# Designing a minibinder against a bacterial thioredoxin-like fold

A methionine in a target loop was the landmark of this binding site, with binder side chains gathered around it. The target was a bacterial thioredoxin-like fold domain-containing protein, possibly represented here by a single domain, and its partner was an 87-residue minibinder. All structures and outcomes below were computed predictions, untested by experiment.

Target sequence: MKNIKVLGTGCASCKTTMKMIEDVAEAKGVAIALEKIEELQAIMGYGVMSTPAVVVDGKLVHAGGIPSRSQIEAWI

Starting binder: SSLLEELEEKYKDFEEADDEDEISAEEAEEVVDEIARRVARRVRRRRVRRIKLRDLRELRRYLRRNPRRISKRFLFRLIRIIIKKGD

Backbone model:
Amino acid sequence: MKNIKVLGTGCASCKTTMKMIEDVAEAKGVAIALEKIEELQAIMGYGVMSTPAVVVDGKLVHAGGIPSRSQIEAWI
Amino acid sequence: SSLLEELEEKYKDFEEADDEDEISAEEAEEVVDEIARRVARRVRRRRVRRIKLRDLRELRRYLRRNPRRISKRFLFRLIRIIIKKGD
């Protein structure tokens, strides 16, 4: 099971990213733990300058803009 | 009007900016400093909680540690989190 965090500031792009990750996980039959992170200290701790950002098993894999489906498929 | 309403009007162009519309870390620090001055006056008058000022100072340190360009939209959304949290 992969632990996935989406760093977001409550934007539509952040919601879209969450939905896309859920859809890919469902399509591949992969169990994930998906969490949205909106807390200032947590977001700044990753050093990002744009959102949405994606963290997979503690590693920042994406920052800035909605990731592509193919990118998400590579992470899960 | 409330502090948040005033800031949303003053920085409307930041909220409406594309994610690609960026400013320098120095320009971002100037924005944070201006907002912090407004907050500091309100804290002295007990109109606003001091946690907002603490968090704005933390954001300023973040910008200094990361002297990269920052999205106007992202910057203002961080500021909104700070202001709303203290309400």

That methionine, target Met49, was met by Tyr62 from the binder's third helix, by Asn66, Arg68 and Ile70 from the following loop, and by Phe74 from the fourth helix. Nearby, binder Asp55, Leu78 and Ile82 lay against Leu40 on a target helix, while binder Arg77 and Ile81 touched target Thr9. Each mutant was made from, and compared with, the incumbent, meaning the best design so far.

## The third and fourth helices

The Y62M form of the binder was predicted to grip the target less tightly, and the starting design remained the incumbent. Tyr62 had rested against target Met44, Gly47 and Met49 and hydrogen-bonded to the backbone of Val48. With methionine there, the binder could not be placed reliably. A flexible chain was perhaps a poor substitute for a flat ring, despite being hydrophobic.

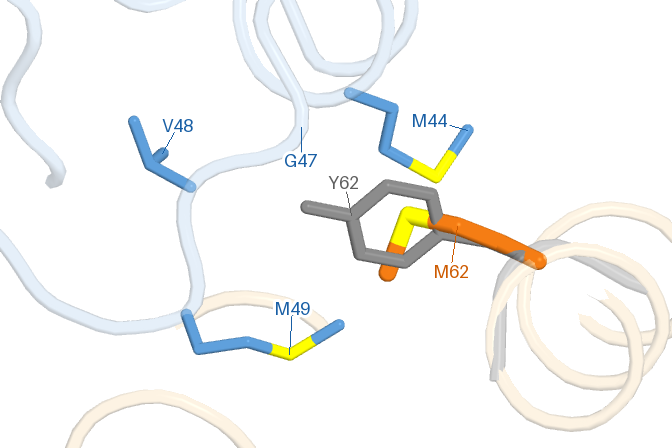
Y62M, laid onto the earlier design's pose, with the old side chain gray, the new one orange, and target Met44, Gly47, Val48 and Met49 blue. Each close-up shows one of several predicted models, with close polar atoms joined by dashes; only those that persist from model to model count as bonds in the text.

With R77D, in the fourth helix, predicted affinity was raised relative to the incumbent. Arg77 had simply leaned on target Thr9, whereas Asp77 kept that contact and added a hydrogen bond to it. A short carboxylate is a natural acceptor for a threonine, which may explain the gain. The edit was carried forward.

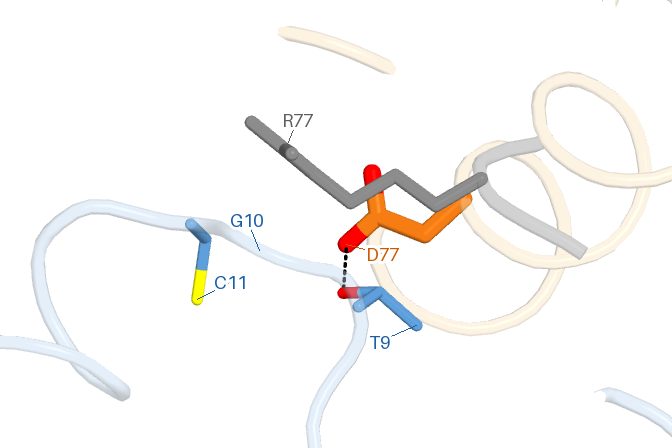
R77D beside target Thr9, Gly10 and Cys11.

The next edit evaluated was Y62A, and the result was modelled as a far looser binder than the incumbent. Alanine reduced the side chain that had spanned target Met44, Gly47 and Met49 to a methyl group, presumably too little to cover that surface. No dependable binding arrangement emerged, and Tyr62 stayed.

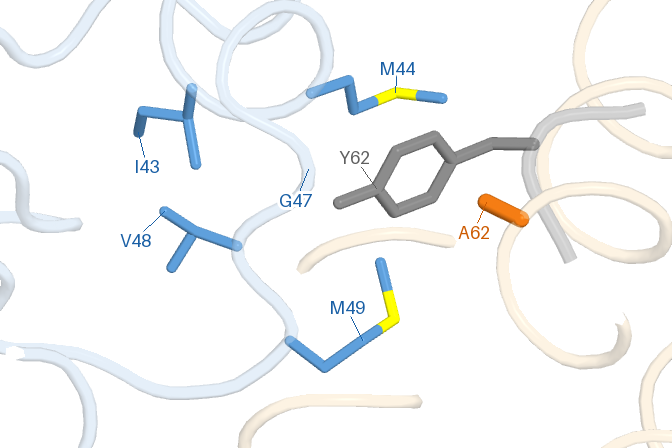
Y62A with target Ile43, Met44, Gly47, Val48 and Met49.

## The connecting loop and its flanking helices

Carrying S71W, the mutant was expected to be a stronger binder than the incumbent. Ser71, in the loop before the fourth helix, had formed a backbone-to-backbone hydrogen bond with target Met49. Tryptophan preserved that bond and also settled against target Ser50, Gly64 and Gly65. Glycines leave the main chain accessible, which probably suited the broad indole ring. Trp71 was adopted.

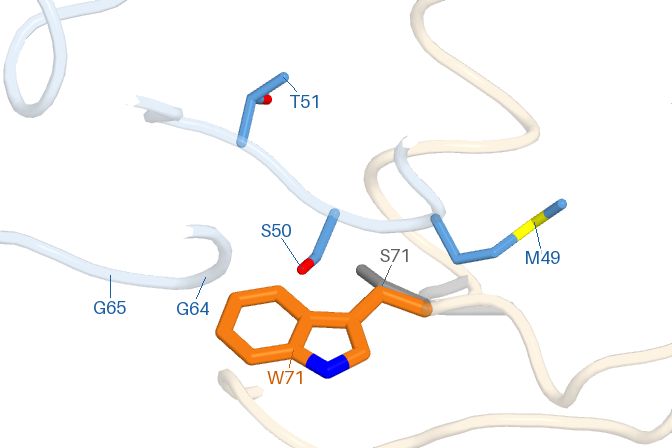
S71W near target Met49, Ser50, Thr51, Gly64 and Gly65.

The Y62Q mutant looked, in the prediction, like a much worse binder than the incumbent and was discarded. It had no trustworthy position on the target, so its contacts could not be read. Glutamine can form hydrogen bonds, but a flexible polar amide apparently could not replace a ring lying against target Met44 and Met49.

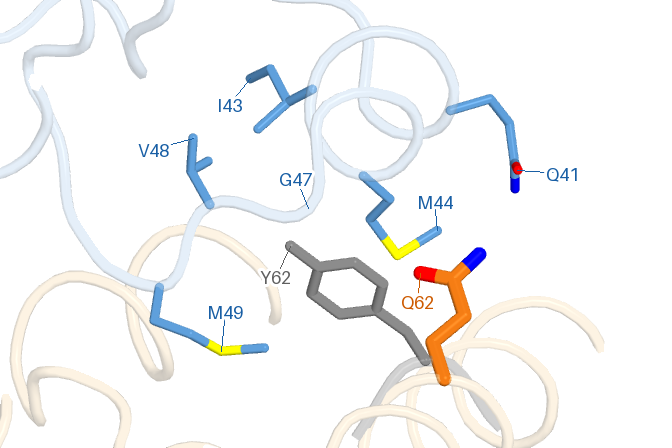
Y62Q, superimposed on the earlier design's pose, with target Met44, Gly47, Val48 and Met49 among the residues drawn.

The I81M form was computed to hold the target more tightly, and it became the incumbent. From the fourth helix, Ile81 had reached only target Thr9, while Met81 extended to Glu39 and Leu40 as well. The longer, unbranched chain seemed able to bridge the Thr9 loop and the start of the target helix.

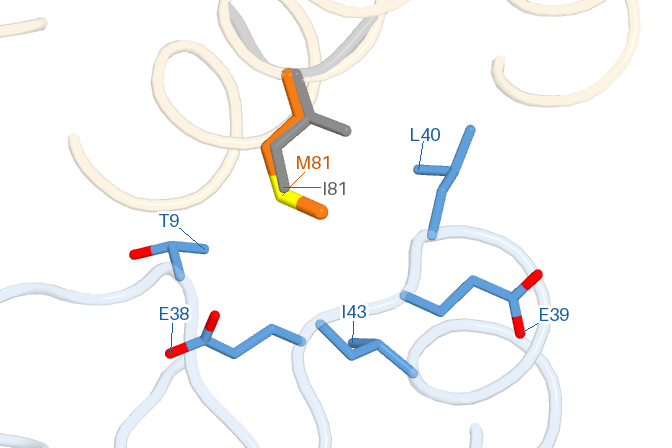
I81M with target Thr9, Glu38, Glu39, Leu40 and Ile43.

## The binder's loops

When D19E and W71S were made together, predicted affinity was sharply lowered. Binder Asp19, in another loop, had only grazed target Gly65, and Glu19 now hydrogen-bonded to target Ser13. Ser71, however, merely brushed target Met49 and Ser50, without the backbone bond or the packing of Trp71. This mutant alone could not apportion the loss between the edits, and neither was kept.

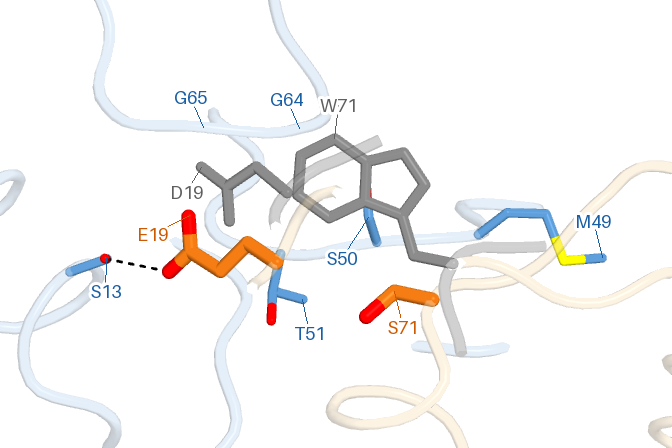
W71S and D19E with target Ser13, Met49, Ser50, Gly64 and Gly65.

Evaluation of W71L gave a far looser predicted binder than the incumbent. Leucine made only glancing contact with target Met49 and Ser50, and both the backbone bond and the contact with Gly64 disappeared. Elsewhere, binder Met81 gained a contact with target Ile43, evidently too little to compensate. Hydrophobicity alone seemed insufficient at position 71, and tryptophan remained.

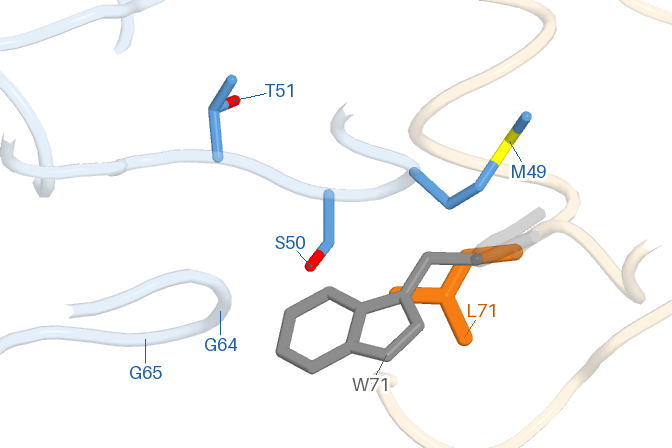
W71L alongside target Met49, Ser50, Thr51, Gly64 and Gly65.

Carrying W71S alone, the mutant was expected to bind far more weakly and was set aside. This time serine retained the backbone bond to target Met49, but the packing against Ser50 and Gly64 was gone. The reversion was therefore costly even without D19E, and the surviving bond suggested that the value of Trp71 lay in its ring.

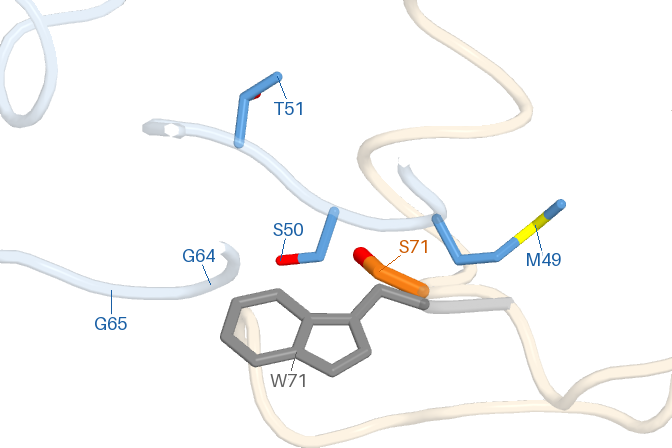
W71S with target Met49, Ser50, Thr51, Gly64 and Gly65.

## Around target Met49 and Thr9

The F74R mutant looked like a far worse binder in the computation and was dropped. Phe74 had sat at the centre of the site, among target Thr9, Ile43, Val48, Met49, Ser50 and Thr51. With arginine, no convincing complex formed. A likely reason was the cost of stripping water from a charged group to place it beside isoleucine and valine.

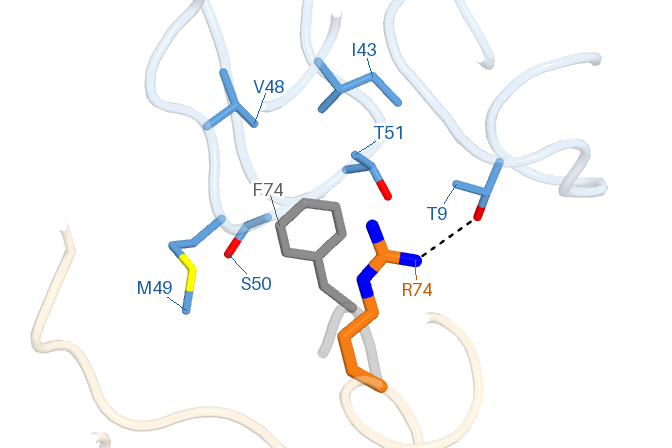
F74R among target Thr9, Ile43, Val48, Met49, Ser50 and Thr51.

The form combining Y62W and F74W was predicted to grip the target far less tightly, and the incumbent stood. The original rings had both touched target Met49, but with two tryptophans the binder's placement became uncertain. Since both positions stayed aromatic, excess bulk was a plausible cause, although either edit or both could have been responsible.

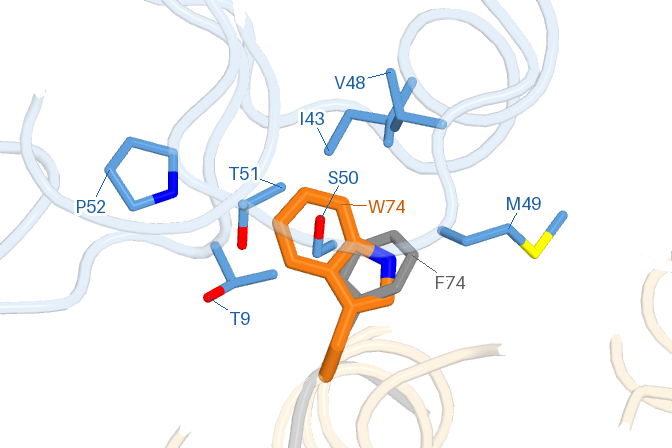
F74W, laid onto the earlier design's pose, with target Thr9, Ile43 and Val48 through Pro52.

With N66Q and W71M, computed affinity fell far below that of the incumbent, and both edits were left behind. Gln66 lay against target Met49 as Asn66 had. Met71 only skimmed target Met49 and Ser50, losing the backbone bond and the Gly64 contact, and binder Phe74 lost touch with target Thr9. The pattern resembled that of W71L and pointed toward position 71, though N66Q was not tested separately.

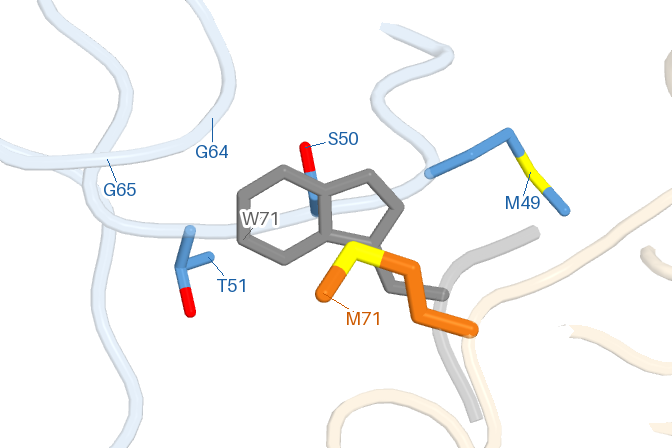
W71M near target Met49, Ser50, Thr51, Gly64 and Gly65.

The pair I70Y and M81L was evaluated next, and the resulting binder was modelled as much looser. Ile70 had touched target Met49, and Met81 had spanned target Thr9, Glu39 and Leu40, but the mutant could not be positioned with any certainty. Tyrosine may have crowded the loop, or leucine may have lacked reach; the contacts could not say which. Neither edit was retained.

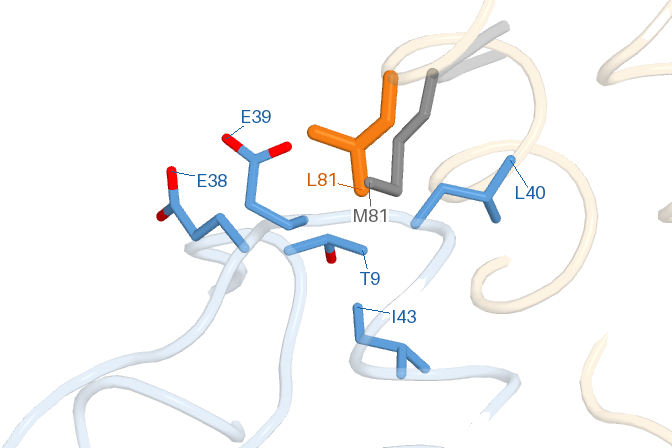
M81L beside target Thr9, Glu38, Glu39, Leu40 and Ile43.

Carrying E8K and Y62F, the mutant was predicted to be a stronger binder, and both edits passed into the incumbent. Binder position 8, in the first helix, had no lasting contact with the target before or after. Phe62 kept the packing against target Met44, Gly47 and Met49 while giving up the hydrogen bond to Val48. The tyrosine hydroxyl thus appeared dispensable, and the earlier losses at this position more likely reflected removal of the ring. The contacts did not explain the gain itself, which could not be credited to either edit alone.

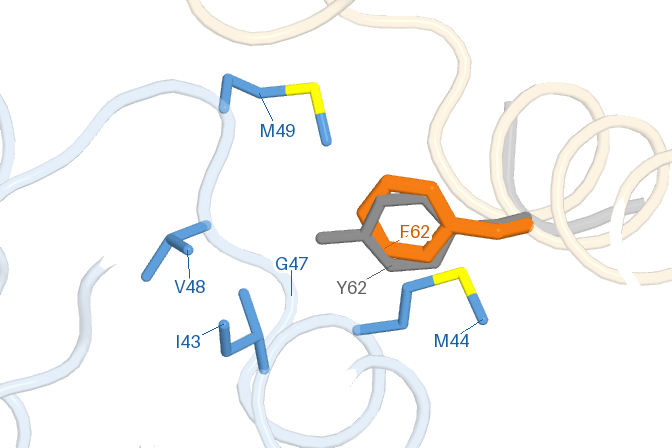
Y62F with target Ile43, Met44, Gly47, Val48 and Met49.

## The fourth helix against Leu40 and Thr9

The mutant with L78M and I82E looked, by prediction, like a much worse binder and was rejected. Leu78 and Ile82 had both nestled against target Leu40, and their replacement left the bound arrangement unresolved. Placing a carboxylate against a leucine was a plausible penalty, but the change of shape at position 78 could also have contributed.

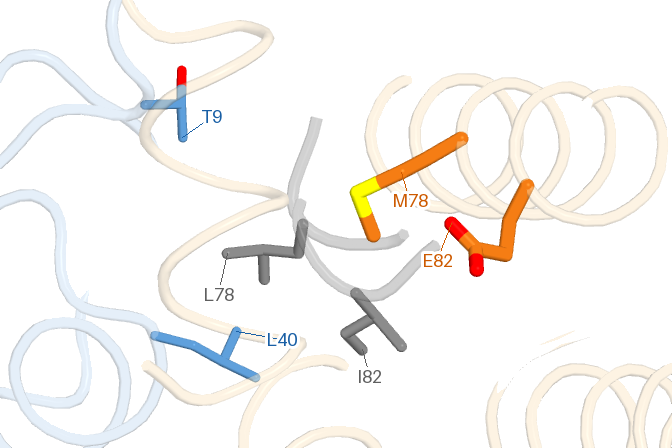
L78M and I82E, superimposed on the earlier design's pose, with target Thr9 and Leu40.

The D77N form was computed to grip the target less tightly, so Asp77 stayed. Asparagine still touched and hydrogen-bonded to target Thr9, and binder Leu59 even gained a contact with target Met44, so the contacts did not account for the decline. One possibility was that the charged carboxylate accepted a stronger hydrogen bond than the neutral amide.

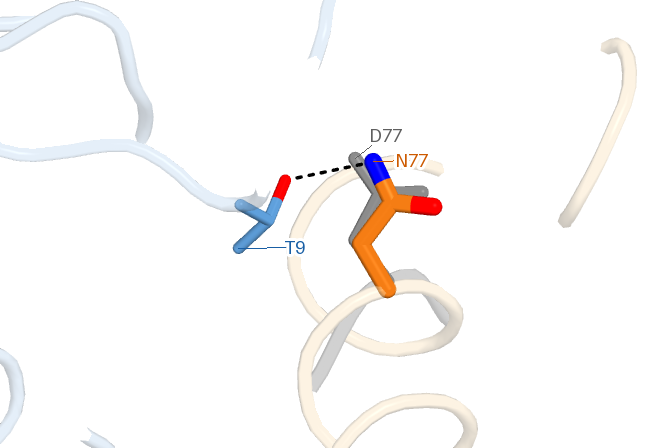
D77N beside target Thr9.

## The whole interface

The best design overall carried E8K, Y62F, S71W, R77D and I81M. It was predicted to bind far better than the starting design, and its interface was modelled with confidence.

Final binder: SSLLEELKEKYKDFEEADDEDEISAEEAEEVVDEIARRVARRVRRRRVRRIKLRDLRELRRFLRRNPRRIWKRFLFDLIRMIIKKGD

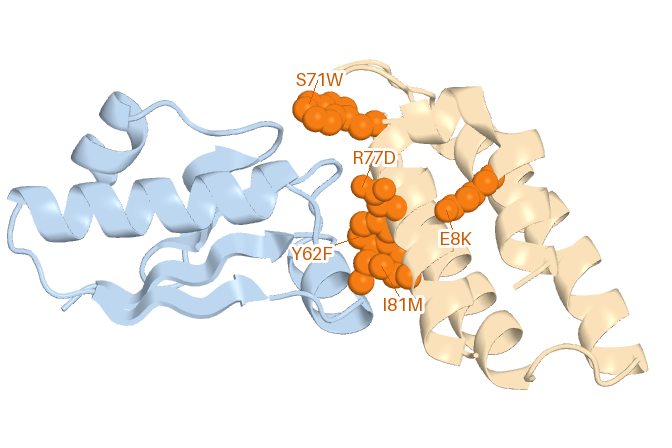
The final complex, with the target pale blue, the binder pale orange and the side chains that differ from the start as orange spheres.

The predictions favored three aromatic side chains around the target's Met49 loop. Binder position 62 suited a six-membered ring against target Met44, Gly47 and Met49, with no apparent need for a hydroxyl. Position 74 suited phenylalanine beside target Ile43 and Val48. Position 71 suited tryptophan, which covered target Ser50 and Gly64 while its backbone bonded to Met49. Binder Asn66, Arg68 and Ile70 completed the surroundings of that methionine.

Toward target Thr9 and Leu40, the predictions favored a hydrogen-bonding aspartate at binder position 77, over arginine or asparagine, and the long nonpolar reach of methionine at 81. Hydrophobic Leu78 and Ile82 remained against target Leu40.

The modelling argued against trading the rings at 62 or 71 for small, polar or aliphatic side chains, and against arginine at 74. Less conclusively, because the edits came in pairs, it also disfavored tryptophans at both 62 and 74, tyrosine at 70 with leucine at 81, and methionine at 78 with glutamate at 82.